Scientist: The target is a DUF1659 domain-containing protein from Bacillaceae.

Target sequence: MENQFLELTKLQIEFVVGVDAQGEPITQKRTLSNINNGADGEALKRCANAIISLQVHEVAGVRRLDTWQI

Starting minibinder: QKIKLSKKMKKKLKKAFKLLRKIFGIKKKKGSLEAFLEIAEALFDLLSFGYPPEKTEAMKETLTELAEAAAELQEQ

In silico complex, binder last:
């Protein structure tokens, strides 16, 4: 019996917005909320790629964030 | 003087908007104007920090038009 319930899914893109004096990347994370719970991973990747193509910052990472009610 | 988005940029915005609709699922399947405007706003907020204000305004107008068009098609 499955007792857990997927409550929330978010898509997070981490952008490189600069470089500090030591040469380390400075990043900002942007999180897209209100995504359909359990959205298809392939659809999330296509969406993230489309967003990335619209802007000039390098991307340090793309993540899905799932919150489960147990 | 008027700031315009290139055709290439508008095409990319349209694609991103369609993909966002899919992952938002319009899980309500009702696709009201308000729901589509929320998608447009989310995309705008995500993109605007890297652009000058006049260009981000043109992006906002394009996204609003996409949301209105999507709502109109769904309403018939």
């Amino acid at each position: 019996m499955e007792n857990q319930f997927l409550e929330l899914t978010k898509l997070q893109i981490e952008f490189v917005v600069g470089v500090d004096a030591q040469g380390e990347p400075i990043t900002q994370k942007r999180t897209l909320s209100n995504i359909n719970n359990g959205a298809d991973g392939e659809a999330l990747k296509r969406c993230a790629n489309a967003i990335i193509s619209l802007q000039v910052h390098e991307v340090a990472g793309v993540r899905r964030l799932d919150t489960w009610q147990i | 003087q008027k700031i315009k988005l290139s055709k290439k940029m508008k095409k990319k915005l349209k694609k991103a908007f369609k993909l966002l609709r899919k992952i938002f699922g319009i899980k309500k399947k009702k696709g009201s104007l308000e729901a589509f405007l929320e998608i447009a706003e989310a995309l705008f907020d995500l993109l605007s920090f890297g652009y000058p204000p006049e260009k981000t305004e043109a992006m906002k107008e394009t996204l609003t038009e996409l949301a209105e068009a999507a709502a109109e098609l769904q309403e018939q």

All structures and binding outcomes here are computed predictions, not measurements.

What happens in round 1, with binder substitutions L13M, A16L, L43Q and Y51D?

Colleague: Computed binding goes down sharply, and no reliable complex emerges. Originally, binder Leu13 in helix 1 rests on target Leu54, while the binder's loop residue Tyr51 hydrogen-bonds to that leucine's backbone. Binder Ala16 and Leu43 only graze the target. Adding polar groups near this nonpolar patch may hurt, but no single substitution can be blamed.

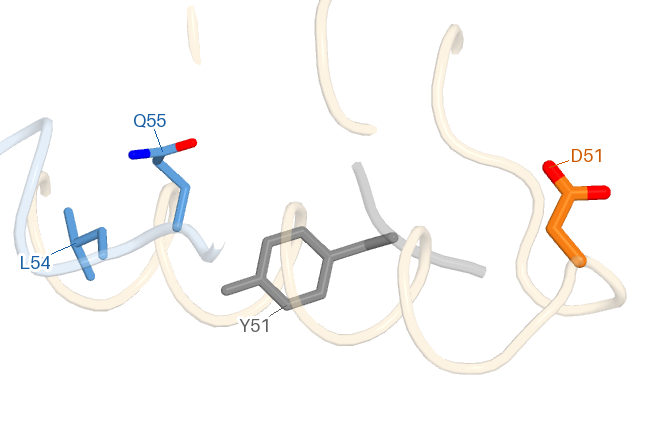
Y51D overlaid on the earlier pose near target Leu54 and Gln55, with the old side chain gray, the new orange and target residues blue. The close-ups each come from a single predicted structure, whose polar contacts are dashed; the text follows the consensus of the predictions, so the two can differ.

Scientist: And K27H with L46K in round 2?

Colleague: That scores far below the starting design, with no dependable pose. Binder Lys27, in a loop, only brushes target Asn36, but Leu46 in binder helix 2 lies against target Arg30 and Ile51. Lysine there would put positive charge beside an arginine and a hydrophobic side chain, making it the likelier cause.

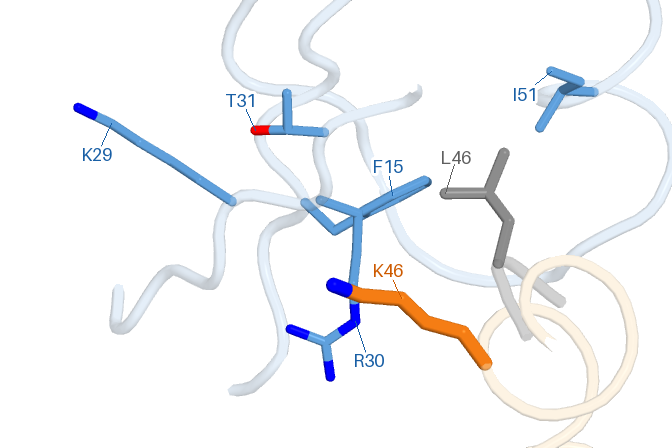
L46K overlaid on the earlier pose near target Phe15, Arg30 and Ile51.

Scientist: Round 3 combines K22E, L46R and Y51V.

Colleague: It is a large predicted loss, and the binder's placement is uncertain. Binder Lys22 sits close to target Arg46, so glutamate should ease repulsion. However, binder position 46 again turns positive, and valine lacks the hydrogen-bonding hydroxyl of Tyr51.

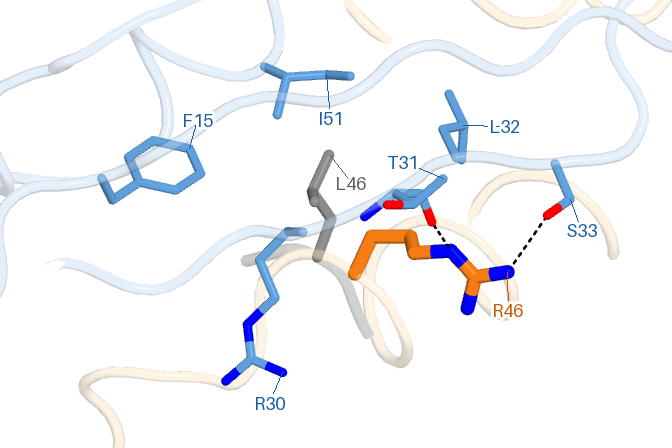
L46R beside target Arg30, Leu32 and Ile51.

Scientist: What about F24M, L47R and Y51F in round 4?

Colleague: Together they are predicted to be neutral. Binder position 24 trades target Leu32 for Asn34, while binder positions 47 and 51 largely let go of target Leu54 and Gln55. New contacts may compensate: binder Glu38 hydrogen-bonds to target Asn34, and binder Leu43 meets target Ile51. The starting sequence remains the working design.

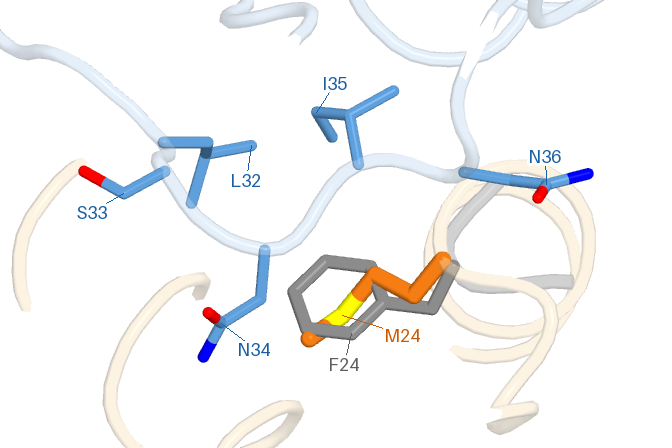
F24M near target Leu32 and Asn34.

Scientist: Round 5 brings K12L and F49T.

Colleague: The pair is predicted to be very damaging, leaving no convincing pose. Binder Lys12 lies on target Leu54, and the binder's loop residue Phe49 nestles among target Phe15, Arg30 and His57. A small, polar threonine probably cannot replace that broad ring, though K12L may contribute.

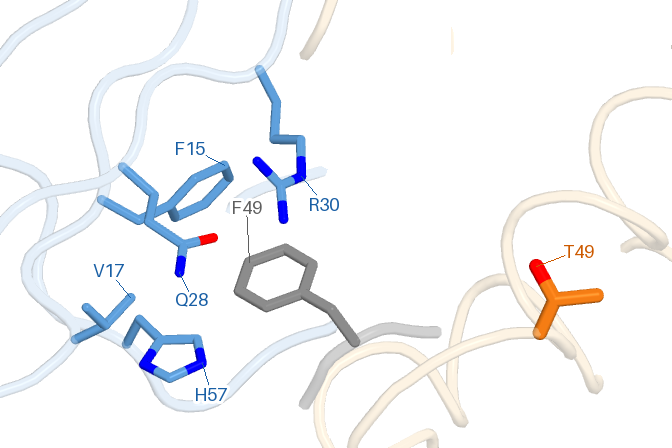
F49T overlaid on the earlier pose near target Phe15, Arg30 and His57.

Scientist: How do L20E, I23V and F49Y fare in round 6?

Colleague: They score far below the working design, without a trustworthy complex. In helix 1, binder Leu20 contacts target Leu32 and Cys47, and binder Ile23 fits among target Ile35, Ala43, Leu44 and Cys47. Adding charge and removing bulk could both spoil this hydrophobic cluster. The tyrosine's effect cannot be separated.

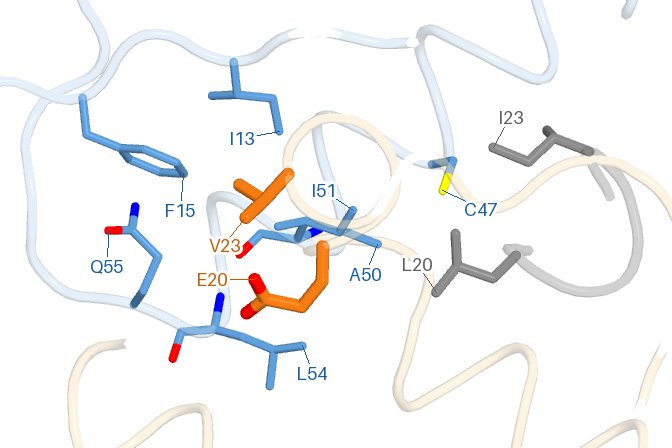
I23V and L20E overlaid on the earlier pose, with target Cys47, Ile51 and Leu54.

Scientist: And L20I, F24K, L47R and F49I in round 7?

Colleague: Computed binding goes down steeply, with no clear pose to inspect. All four original side chains lie against the target. Two become charged, and the binder loses its ring beside target Phe15 and His57, so several causes are plausible.

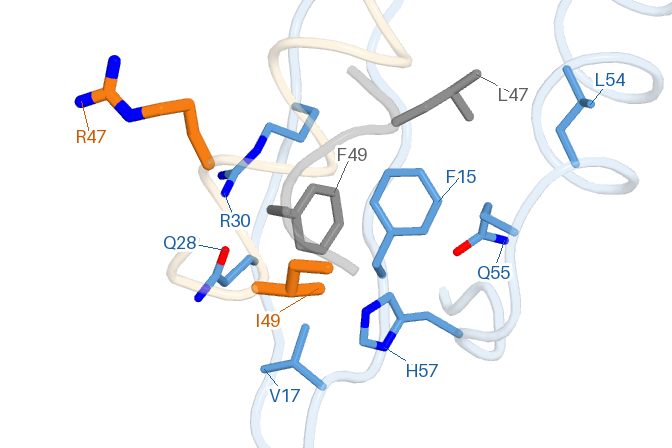
F49I and L47R overlaid on the earlier pose near target Phe15, Arg30, Leu54 and His57.

Scientist: Round 8 pairs K22E with F24K, both in helix 1.

Colleague: This is a predicted gain, and it becomes the working design. Binder Glu22 makes no lasting contact but removes a positive charge near target Arg46. Binder Lys24 exchanges the ring's packing on target Leu32 for a hydrogen bond to the Ser33 backbone, and binder Leu43 settles against target Ile51. Either substitution could be responsible. Both appear in earlier losing combinations, so a poor group result need not condemn each member.

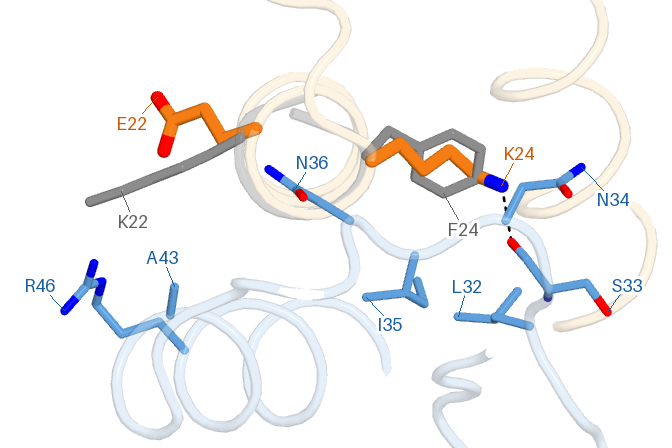
F24K and K22E with target Leu32, Ser33 and Arg46.

Scientist: What do L43E, L46R, F49I and Y51V do in round 9?

Colleague: They are predicted to be strongly deleterious, and no reliable arrangement appears. Binder Leu43 and Leu46 both cover target Ile51, where charges would probably be costly to bury. The binder also loses both aromatic rings from the following loop.

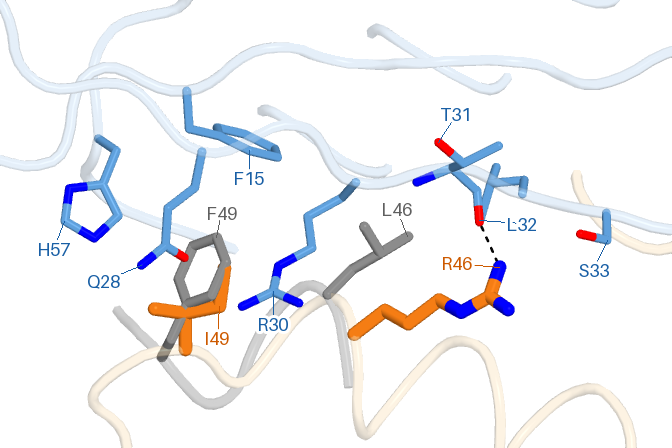
F49I and L46R near target Phe15, Arg30, Leu32 and His57.

Scientist: Round 10 has L20I, K24R and E61D.

Colleague: Computed binding goes up, and all three carry forward. Binder Arg24 keeps the bond to the target's Ser33 backbone and also lies against Asn34, while binder Glu22 now forms a salt bridge with target Arg46. These additions may outweigh the packing lost between binder position 20 and target Cys47, and between binder Leu43 and target Ile51. Asp61, in binder helix 3, has no persistent target contact.

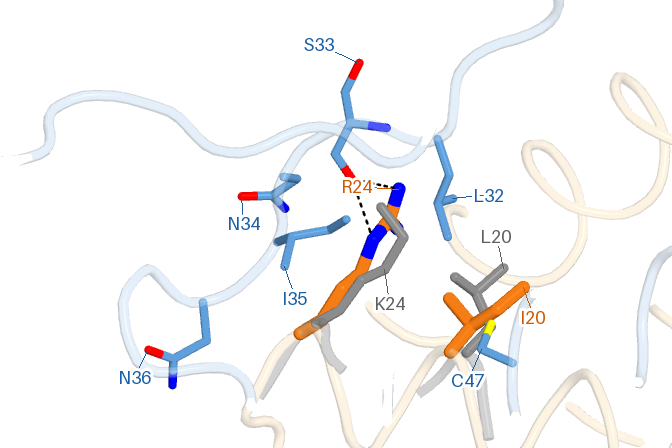
K24R and L20I with target Leu32, Ser33, Asn34 and Cys47.

Scientist: And L13M with A16D in round 11?

Colleague: The result is a large predicted loss with no credible pose. Binder Leu13 contacts target Leu54, and binder Ala16 sits just within reach of target Ala50 and Leu54. Aspartate probably suits that nonpolar surface poorly, although L13M, also present in round 1, remains a suspect.

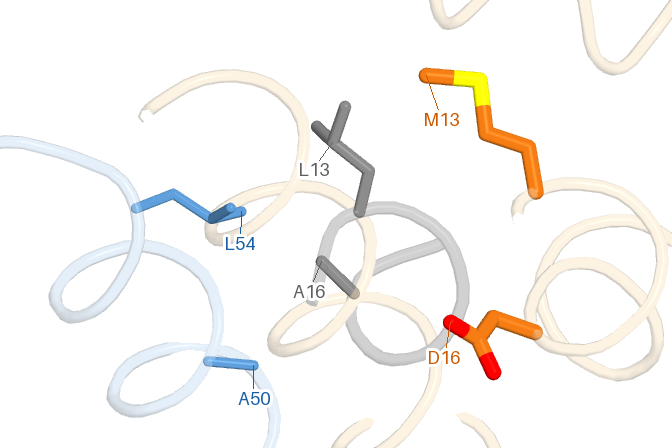
A16D and L13M overlaid on the earlier pose near target Ala50 and Leu54.

Scientist: What about L19N, F44L, L46M and Q74L in round 12?

Colleague: That set scores above the working design and replaces it. Binder Asn19 keeps the packing on target Arg46 and Cys47 and adds a hydrogen bond to the arginine. Binder Met46, flexible and still hydrophobic, reaches target Ile13, Thr31 and Ile51 as well as Arg30 and Leu32. Binder Leu43 now meets target Ile51 and Leu54, and binder Ser48 hydrogen-bonds to target Arg30. Binder positions 44 and 74 make no regular target contact, so L19N and L46M are the likelier contributors.

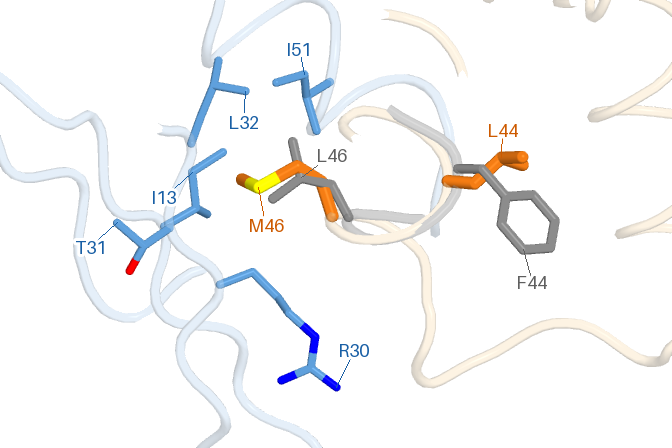
L46M and F44L with target Ile13, Arg30, Leu32 and Ile51.

Scientist: Round 13 makes R24K, T56E and K60V.

Colleague: It scores below the working design. Binder Lys24 retains the bond to target Ser33 but loses Asn34, which may matter even though binder Ile20 gains contact with target Ile51. The other two substitutions lie in helix 3 without stable target contacts and could act indirectly.

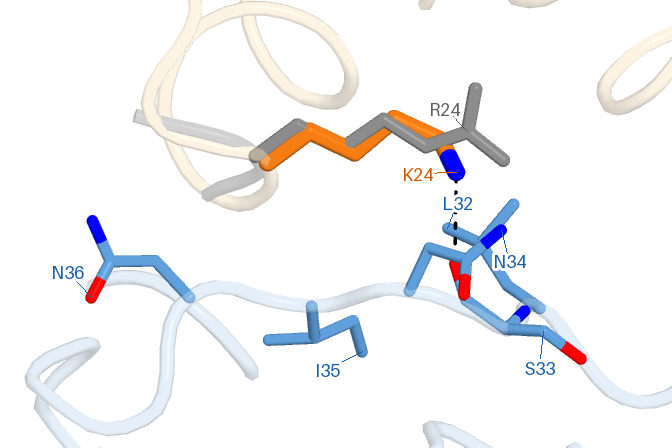
R24K beside target Ser33 and Asn34.

Scientist: How about K55G and L63I, both in helix 3, in round 14?

Colleague: They are predicted to be very damaging. Neither position holds the target before or after, and the contacts explain little beyond a lost hydrogen bond from binder Lys12 to the target's Ser53 backbone. Glycine and isoleucine favor helices less than the residues they replace, so the binder's own fold may suffer.

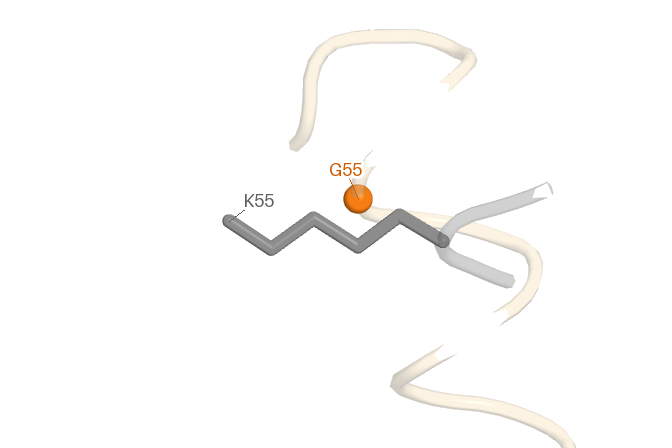
K55G, with no target residue close enough to be drawn.

Scientist: Round 15 combines R24K, K60V and L63I.

Colleague: Computed binding goes down heavily. Binder position 24 keeps its bond to target Ser33 but trades Asn34 for Leu32, and binder Tyr51 loses its bond to target Leu54. L63I accompanies this large loss and the previous one, which hints at disturbed packing within the binder without proving it.

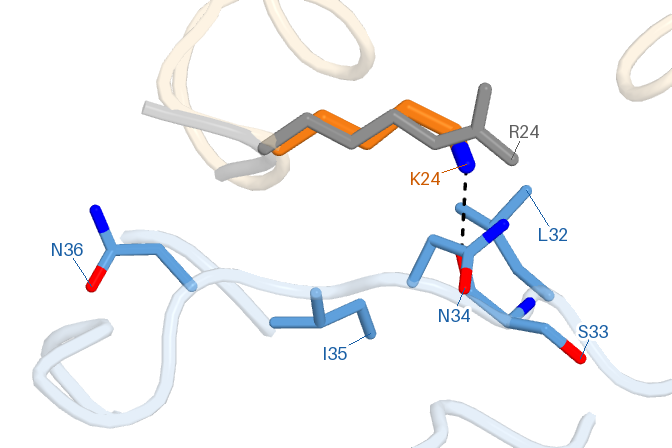
R24K near target Leu32, Ser33 and Asn34.

Scientist: What comes of A16I, N19L, D45N and M46K in round 16?

Colleague: A large predicted loss, with a shifted pose. Binder Ile16 touches more of the target helix, but binder Leu19 cannot keep the hydrogen bond to target Arg46. Binder position 45 loses its backbone bond to target Arg30, and binder Lys46 retains none of methionine's packing. Added bulk at 16 or charge at 46 could be displacing the binder.

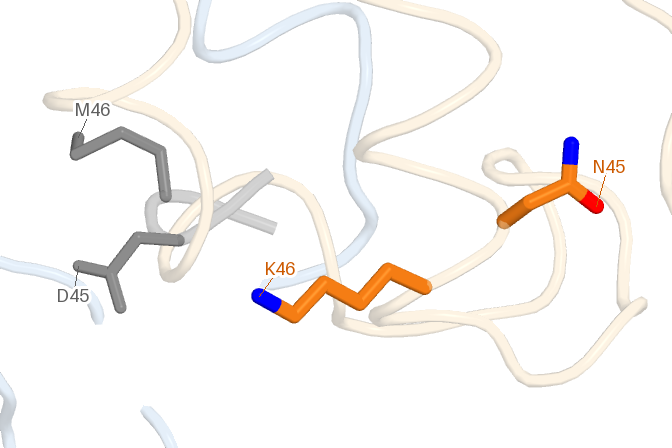
M46K and D45N, with the old binder overlaid on the new pose and no target residue close enough to be drawn.

Scientist: And N19Q, R24M and L43H in round 17?

Colleague: They are predicted to be strongly deleterious. Binder Gln19 preserves the bond to target Arg46, but binder Met24 loses the one to target Ser33. Binder His43 takes up that bond, abandoning leucine's contacts with target Ile51 and Leu54. Binder Ser48 and Tyr51 also lose their hydrogen bonds to the target, suggesting that helix 2 and its loop sit less well.

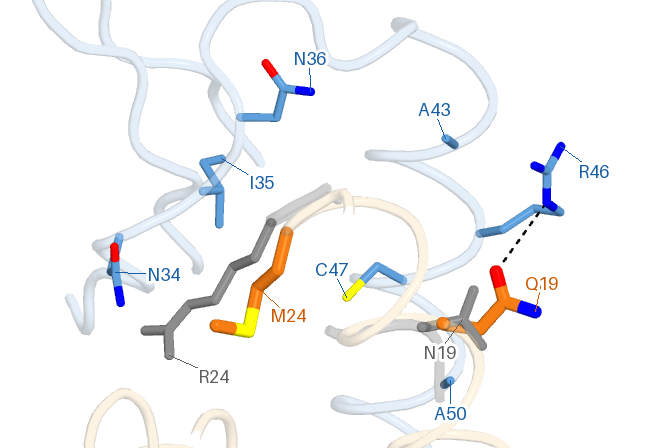
N19Q and R24M with target Asn34, Asn36, Arg46 and Cys47.

Scientist: Which design is best overall?

Colleague: The one from round 12, which scores far above the start and has a confidently predicted interface. It carries L19N, L20I, K22E, F24R, F44L, L46M, E61D and Q74L.

Final sequence: QKIKLSKKMKKKLKKAFKNIREIRGIKKKKGSLEAFLEIAEALLDMLSFGYPPEKTEAMKDTLTELAEAAAELLEQ

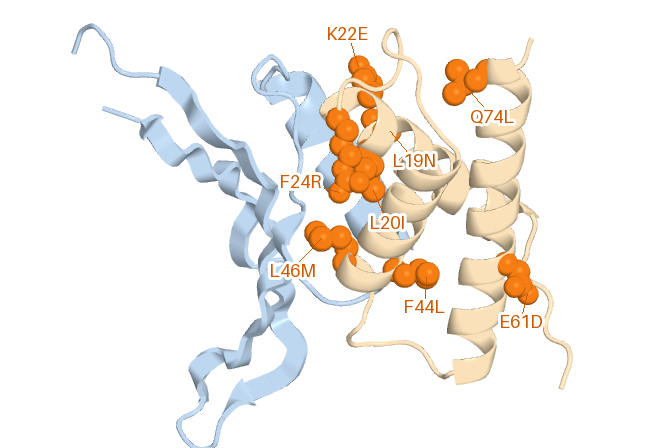
The whole final complex, with the target pale blue, the binder pale orange and side chains that differ from the start as orange spheres.

Scientist: What does this target want from a binder?

Colleague: The predictions favor a hydrophobic center with polar partners around it, though no substitution is tested alone. Binder Ile20 and Ile23 cover the patch around target Leu32, Ile35 and Cys47. Binder Met46 spans target Ile13, Arg30 and Ile51, while binder Leu13, Leu43 and Leu47 surround target Leu54. Binder Phe49 lies against target Phe15 and His57, and every combination replacing it scores far lower, as does each that enlarges binder Ala16.

Around that center, the favored design offers target Arg46 a hydrogen-bonding amide at binder position 19 and an acid at 22. Binder Lys12, Arg24 and Tyr51 hydrogen-bond to the target backbone, while binder Ser48 and the Asp45 backbone hold target Arg30.

The predictions argue against positive charge at binder position 46, acids at 16 or 20, and polar residues at 43. They also favor keeping binder Lys55 and Leu63, since changes in helix 3 can lower computed binding without any direct target contact.